# Mutating a nanobody against a DUF4911 protein

The target is a DUF4911 domain-containing protein from Desulfogranum.

Target sequence: MKKEVFNATTYTIYLRVRKEKIGWLKFIIEGYDGLATLSTLSVSEGLIKIWTTHSSLAQLFALLNAVAGEVTPFPTPTHVAPLG

Starting nanobody, numbered sequentially along the chain: QVQLQESGGGLVQPGGSLRLSCAASGLTFSNATMGWFRQAPGKEREFVAMITLLLDLTDYADSVKGRFTISRDNGKNTVYLQMDSLKPEDTAVYYCAAIEGIPLGRLPAREYESWGQGTQVTVSS

In silico complex, binder last:
């Protein structure tokens, strides 16, 4: 018998990045199968929105931590993903 | 729909304390962020503090760091702003705001989806 403990919870992450890095970050994120979807809220402000699932959240935060210095003009948040 | 109700505002002397509360109803997602903004007469609305309900990440405006503390009830969608060492420049209408999602850094006020009616805080001798 197949047992499914399914967490359908989705997460929306808001992030401000250097506007010239939006395309780069989109390619990186979408290069990981099923990781997340990136939408731009404001190009001029570098404001983006990343939609992901509960199962992908830890991997997404690990990726964002790894690239934070390349993409954000702000200090790295003091708490990013438990796995980071 | 999400509804937010602020309470706890009032008149207080400089150096005094107030505790604002914001109760959310209709909030159906655990990844919400709630925050406080304020607006003084003739000024633009400014960020005060926020807390992500899933992660308990907090952020504060520089002007209130060390004096204000944002917190939440366990198991409830109620957020508090403890305001200590109040100054006349803290006088404003304080608004609670909420959005689905987790800001990693400050999110402009216009992106918050739900707003309370505001509660007046007046710091005056």
């Amino acid at each position: 018998m197949k047992k499914e403990v399914f967490n359908a919870t989705t997460y929306t992450i808001y992030l401000r990045v250097r506007k010239e890095k939006i395309g780069w970050l989109k390619f990186i994120i979408e290069g990981y199968d099923g990781l997340a979807t990136l939408s731009t809220l404001s190009v001029s402000e570098g404001l983006i929105k990343i939609w992901t699932t509960h199962s992908s959240l830890a991997q997404l935060f690990a990726l964002l931590n790894a690239v934070a210095g390349e993409v954000t003009p702000f200090p790295t948040p003091t708490h990013v993903a438990p796995l980071g | 729909q999400v509804q937010l109700q602020e309470s706890g505002g009032g008149l207080v002397q400089p150096g005094g304390s107030l505790r604002l509360s914001c109760a959310a109803s209709g909030l159906t997602f655990s990844n919400a962020t709630m925050g406080w903004f304020r607006q003084a007469p003739g000024k633009e609305r400014e960020f005060v503090a926020m807390i992500t309900l899933l992660l308990d990440l907090t952020d504060y405006a520089d002007s209130v760091k060390g004096r204000f503390t944002i917190s939440r009830d366990n198991g409830k969608n109620t957020v508090y702003l403890q305001m200590d060492s109040l100054k006349p420049e803290d006088t404003a209408v304080y608004y609670c705001a909420a959005i689905e999602g987790i800001p990693l850094g400050r999110l402009p006020a216009r992106e918050y989806e739900s707003w309370g009616q505001g509660t007046q805080v007046t710091v005056s001798s």

All structures and effects described here come from computational predictions of the binding interface, not from measurements.

## The CDR3 loop and CDR2

Q: What happens when the starting nanobody takes Ile99Pro/Arg110Gly, both in CDR3?

A: Predicted affinity is far lower, and the nanobody can no longer be placed on the target with confidence. In the parent, Ile99 rests against target Tyr14 and Arg110 forms a salt bridge with target Glu45. Proline restricts the backbone, while glycine loosens it and carries no charge. Either mutation could be responsible.

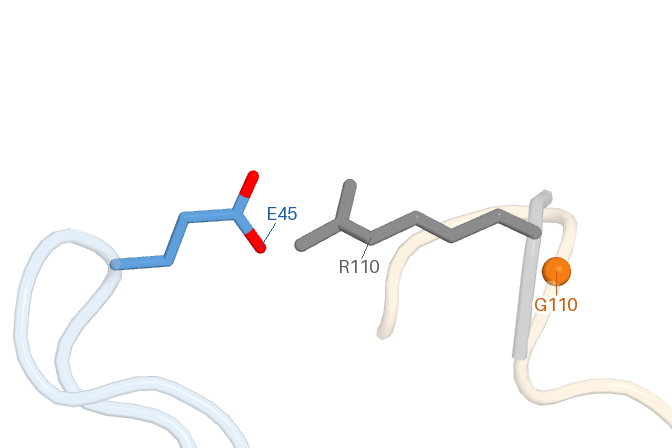
Arg110Gly beside target Glu45, with the old side chain in gray, the new residue in orange and the target's residues in blue. Each close-up shows one of several predicted models, with close polar atoms joined by dashes; the text counts only contacts that most of the models share.

Q: And Ile99Val alone?

A: The prediction is essentially unchanged, so the starting design remains the parent. Valine is branched like isoleucine but one carbon shorter, and it only grazes target Tyr14. Meanwhile, binder Leu104 gains contact with target Phe61. Position 99 seems to tolerate a small hydrophobic trim.

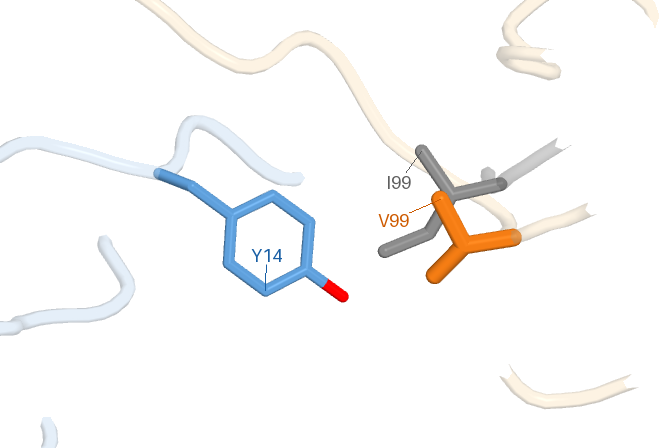
Ile99Val beside target Tyr14.

Q: How does Ile102Ser, further along CDR3, fare?

A: This mutant is expected to be a weaker binder. The parent's Ile102 makes backbone-to-backbone hydrogen bonds with target Thr12 and Tyr14, as neighbouring β-strands do, and lies against target Ile13. With serine, no reliable binding arrangement emerges. Serine has the same backbone groups, so the likely problem is its small polar side chain, which offers less packing and favors a strand less.

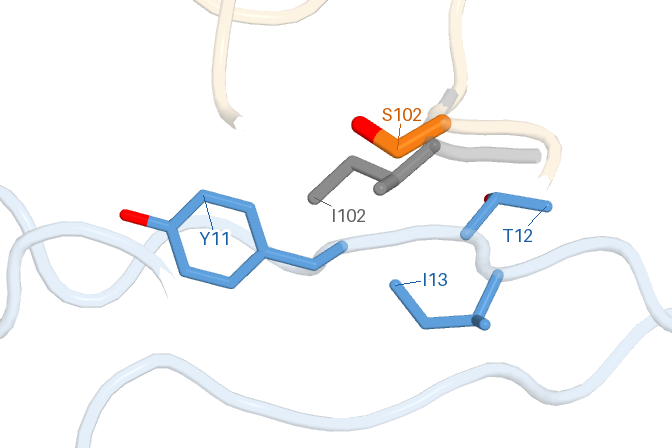
Ile102Ser with target Tyr11, Thr12 and Ile13.

Q: What does Leu54Ala do in CDR2?

A: It comes out level with the parent in the prediction and is not kept. Leu54 sits against the ring of target Tyr11, whereas alanine has no lasting contact with the target. That packing apparently contributes little.

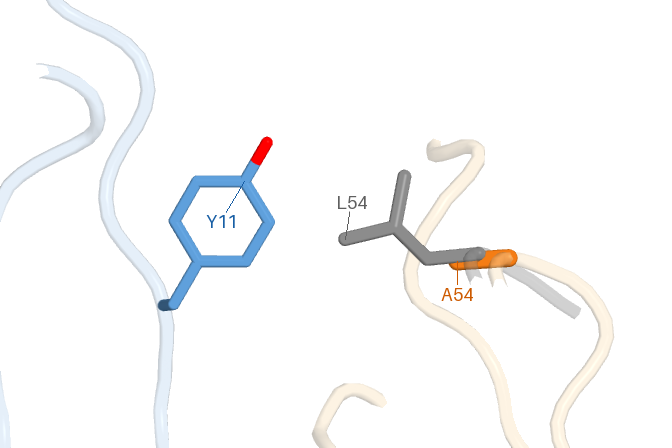
Leu54Ala near target Tyr11.

Q: What about Ile99Phe/Gly101Asp in CDR3?

A: The predicted effect is strongly negative, and the docking becomes uncertain. In the parent, Ile99 contacts target Tyr14 and Gly101 just brushes target Thr12 and Tyr14. A large ring and a charged side chain may crowd the place where CDR3 meets the target's strand, although their effects cannot be separated.

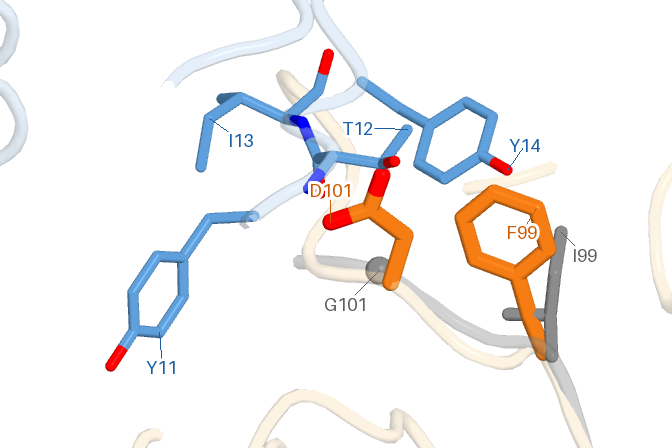
Ile99Phe/Gly101Asp laid onto the parent's pose, with target Tyr11, Thr12, Ile13 and Tyr14.

## Around target Arg16 and Leu47

Q: What does Ile99Val/Arg106Asp bring to CDR3?

A: This mutant comes out ahead in the prediction and becomes the parent. Arg106 only skims target Arg16, putting like charges near each other, whereas Asp106 forms a salt bridge with it. Val99 still packs against target Tyr14, and binder Leu55 and Leu104 pick up target Leu83 and Phe61, respectively. Since Ile99Val alone is neutral, the charge reversal probably supplies the gain.

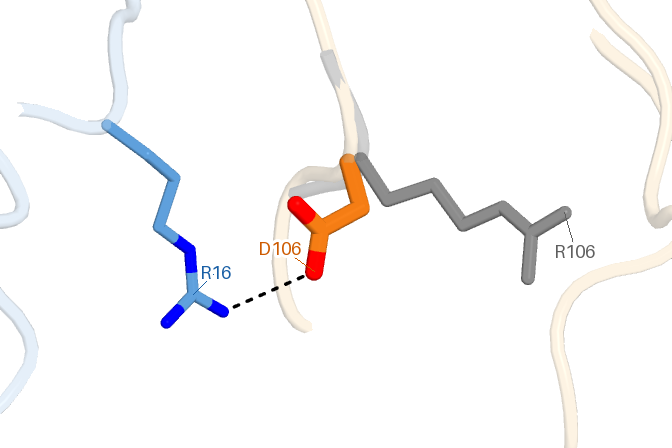
Arg106Asp beside target Arg16.

Q: How does this parent respond to Glu111Tyr, also in CDR3?

A: Predicted affinity stays about the same, and Glu111 is retained. The glutamate lies against target Leu47, and the larger tyrosine reaches both Leu47 and Leu41 of the target. However, binder Leu55 loses touch with target Leu83. Covering more hydrophobic surface in one place need not improve the whole interface.

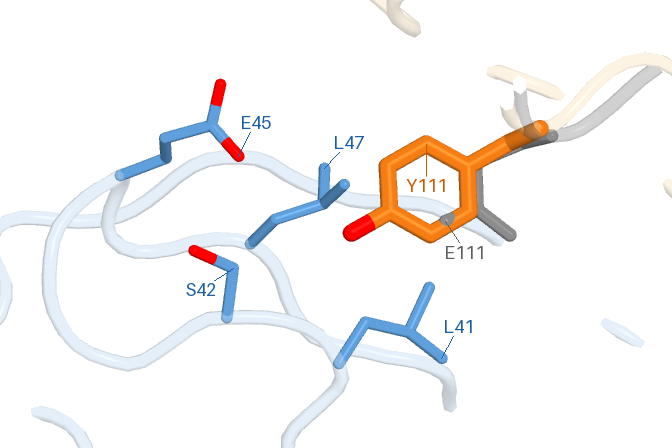
Glu111Tyr with target Leu41, Ser42, Glu45 and Leu47.

Q: What follows from Thr52Ser/Asp106Arg, in CDR2 and CDR3?

A: The mutant comes out behind in the prediction. Neither threonine nor serine at position 52 engages the target consistently, but restoring Arg106 removes the salt bridge with target Arg16. Hydrogen bonds also disappear between binder Asn31 and the backbone of target Thr10, and between the backbone of binder Glu100 and target Tyr14. The result fits a preference for negative charge at 106, though Thr52Ser may contribute.

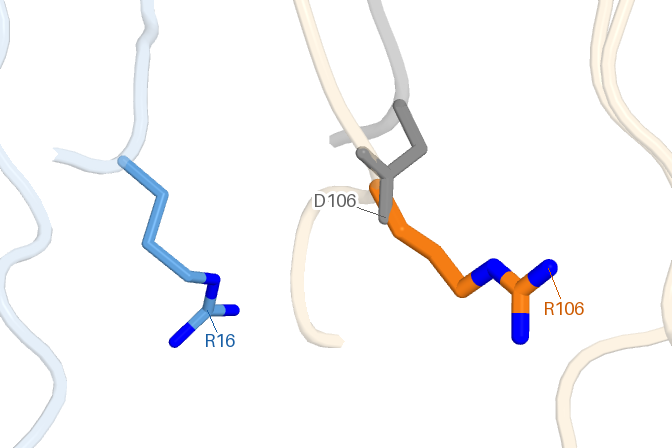
Asp106Arg beside target Arg16.

## CDR2 and the surface around target Glu45

Q: What is the effect of Leu57Thr in CDR2?

A: The predicted effect is positive, and this mutant is the new parent, carrying Thr57, Val99 and Asp106. Leu57 makes only glancing contact with target Ala81, and threonine makes no persistent contact at all. Binder Leu104 also leaves target Phe61, and binder Glu111 leaves target Leu47. These contacts do not explain the gain, though a smaller, more polar residue may suit a position so little engaged with the target.

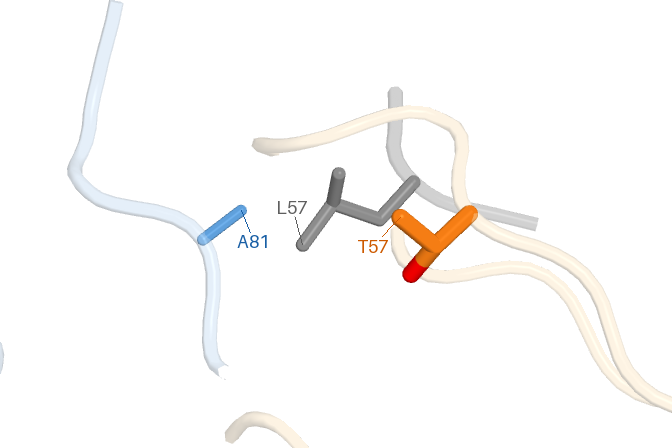
Leu57Thr near target Ala81.

Q: What if CDR3 takes Arg110Leu?

A: Predicted affinity is lower. Arg110 pairs with the negative charge of target Glu45, while leucine is uncharged and finds no stable partner on the target. Binder Glu111 regains target Leu47, but that apparently cannot make up for the salt bridge.

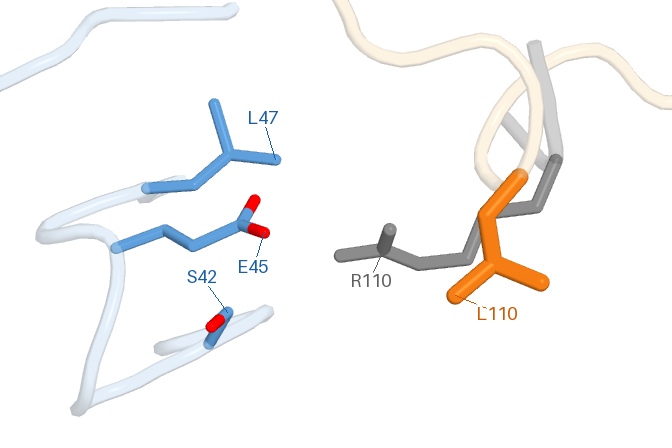
Arg110Leu with target Ser42, Glu45 and Leu47.

Q: And Arg110Tyr?

A: A weaker binder is expected. Tyrosine does reach target Glu45 and hydrogen-bonds to it, and binder Glu111 gains contact with target Leu41. Yet a neutral hydrogen bond lacks the attraction between opposite charges that arginine provides, which probably accounts for the drop.

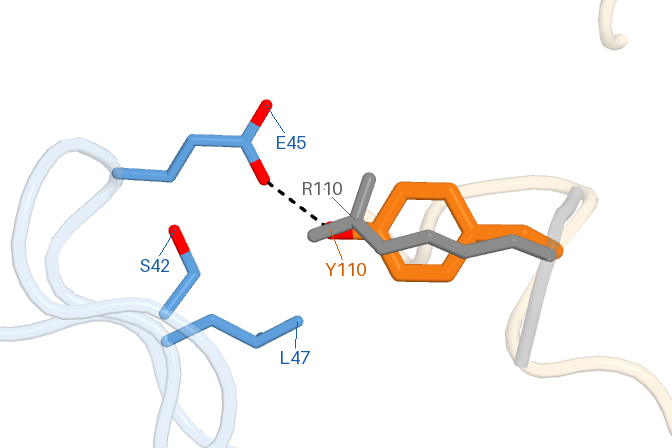
Arg110Tyr with target Ser42, Glu45 and Leu47.

Q: How does Leu54Gly fare in CDR2?

A: The predicted effect is neutral, and the parent stays. Here Leu54 touches target Tyr11 and Leu83. Glycine gives up both, while binder Glu111 settles against target Leu47. Together with the alanine mutant, this suggests that the side chain at 54 is dispensable.

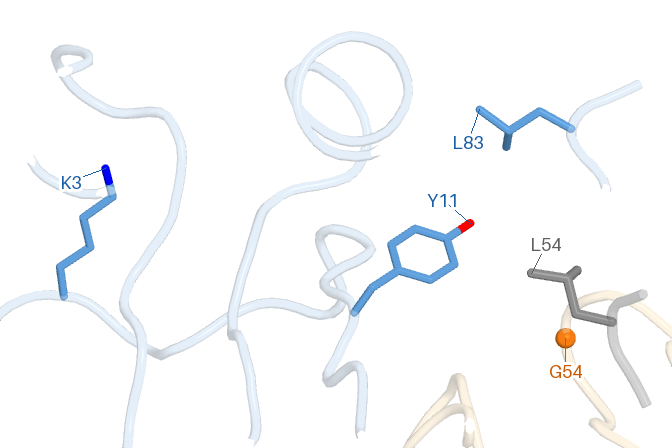
Leu54Gly with target Lys3, Tyr11 and Leu83.

Q: What happens with Leu104Val/Arg110Tyr, both in CDR3?

A: The mutant falls far behind in the prediction, and the nanobody shifts on the target. Leu104 packs against target Ile13 and Val80. The shorter valine keeps the backbone hydrogen bonding with target Tyr14 but rests on target Leu15 instead. Tyr110 lies against target Glu45 and hydrogen-bonds to it, replacing the salt bridge. Because Arg110Tyr alone costs less, the extra loss points to Leu104Val, perhaps because leucine's reach helps seat the loop.

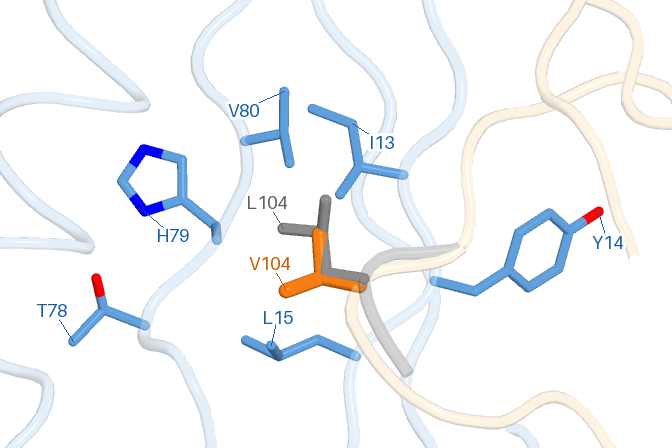
Leu104Val with target Ile13, Tyr14, Leu15, Thr78, His79 and Val80.

Q: What does Arg110Gln do?

A: Its predicted effect is negative. Glutamine is polar and flexible, but shorter than arginine and uncharged, and it holds no regular contact with target Glu45. Binder Glu111 returns to target Leu47 without rescuing the result. Hydrophobic, aromatic and polar replacements all trail arginine, which suggests that the positive charge matters.

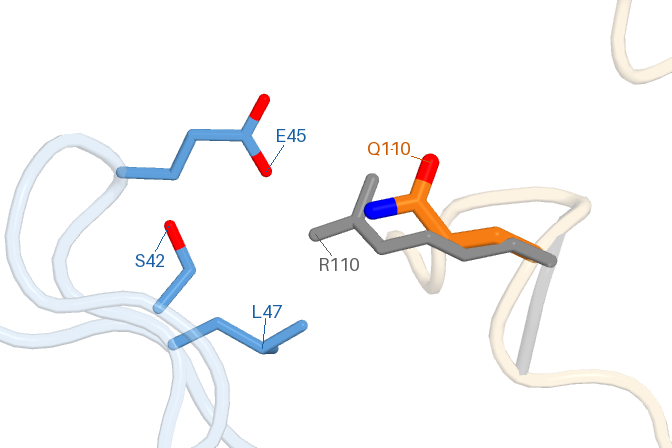
Arg110Gln with target Ser42, Glu45 and Leu47.

## Along the target strand from Thr10 to Tyr14

Q: How does Leu55Asp/Ile102His, in CDR2 and CDR3, compare with the parent?

A: It is expected to be a weaker binder. Asp55 loses the hydrophobic contact that Leu55 makes with target Leu83. His102 preserves the backbone hydrogen bonds with target Thr12 and Tyr14 but no longer packs against target Ile13. Both mutations put a more polar side chain where leucine or isoleucine meets a hydrophobic partner, so either or both may cause the loss.

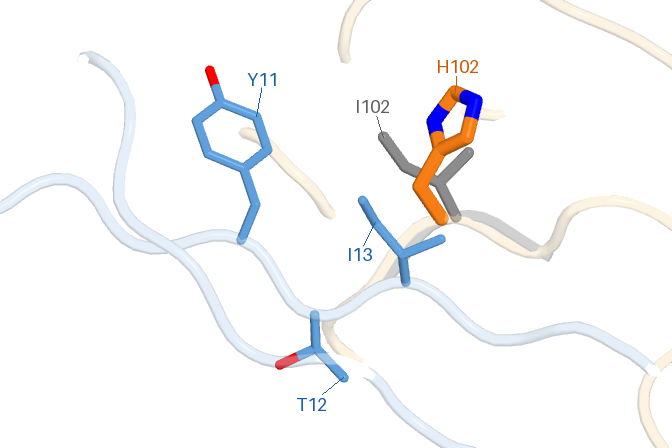
Ile102His with target Tyr11, Thr12 and Ile13.

Q: What does Glu100Gln change in CDR3?

A: Predicted affinity is higher, and the mutation is kept. The backbone of Glu100 hydrogen-bonds to target Tyr14, whereas Gln100 only brushes target Thr12. Binder Glu111 regains target Leu47, but it does so in several mutants that bring no improvement, so the contacts leave this gain unexplained. One possibility is that a neutral amide is easier than a charge to accommodate beside the target's strand.

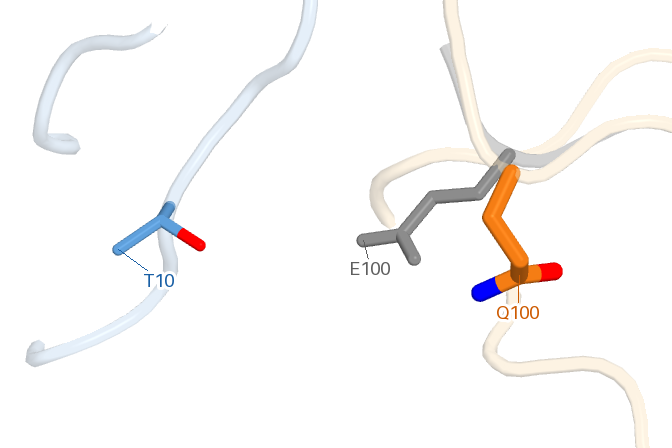
Glu100Gln near target Thr10.

## The whole interface

The best design carries Leu57Thr/Ile99Val/Glu100Gln/Arg106Asp. It is expected to be a much stronger binder than the starting nanobody, although its predicted interface is only moderately confident.

Final sequence: QVQLQESGGGLVQPGGSLRLSCAASGLTFSNATMGWFRQAPGKEREFVAMITLLLDTTDYADSVKGRFTISRDNGKNTVYLQMDSLKPEDTAVYYCAAVQGIPLGDLPAREYESWGQGTQVTVSS

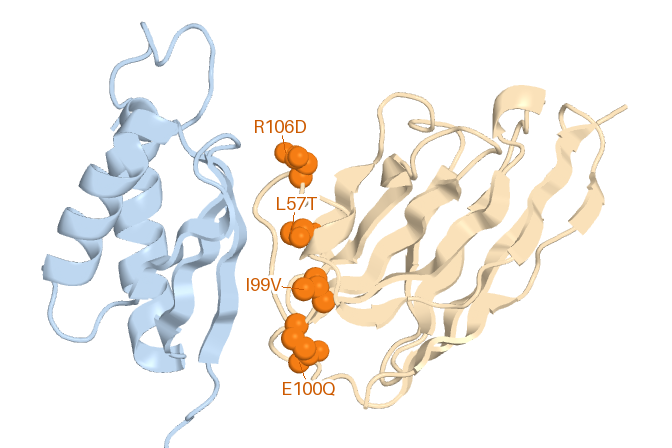
The final complex, with the target in pale blue, the binder in pale orange and the side chains that differ from the start as orange spheres.

The predictions favor an interface carried by CDR3. The backbones of binder Ile102 and Leu104 pair with the target strand at Thr12 and Tyr14, and both positions appear to need sizeable hydrophobic side chains. In the final model, Ile102 covers target Tyr11 and Ile13, and Leu104 covers target Ile13 and Phe61. Position 99 accepts valine or isoleucine against target Tyr14. Binder Leu107 also rests on Tyr14, binder Pro108 on target Leu47 and binder Asn31 on target Tyr11, but these residues are not varied.

They also favor complementary charges, with aspartate at binder position 106 facing target Arg16 and arginine at 110 facing target Glu45. Threonine at 57 and glutamine at 100 are preferred for less certain reasons, while 54 tolerates small residues and 111 tolerates tyrosine.

The changes to avoid, as far as the predictions show, are arginine at 106, an uncharged residue at 110, serine at 102 and probably a shorter side chain at 104. Proline or phenylalanine at 99, aspartate at 55 or 101 and histidine at 102 also deserve caution, although each appears only alongside another mutation.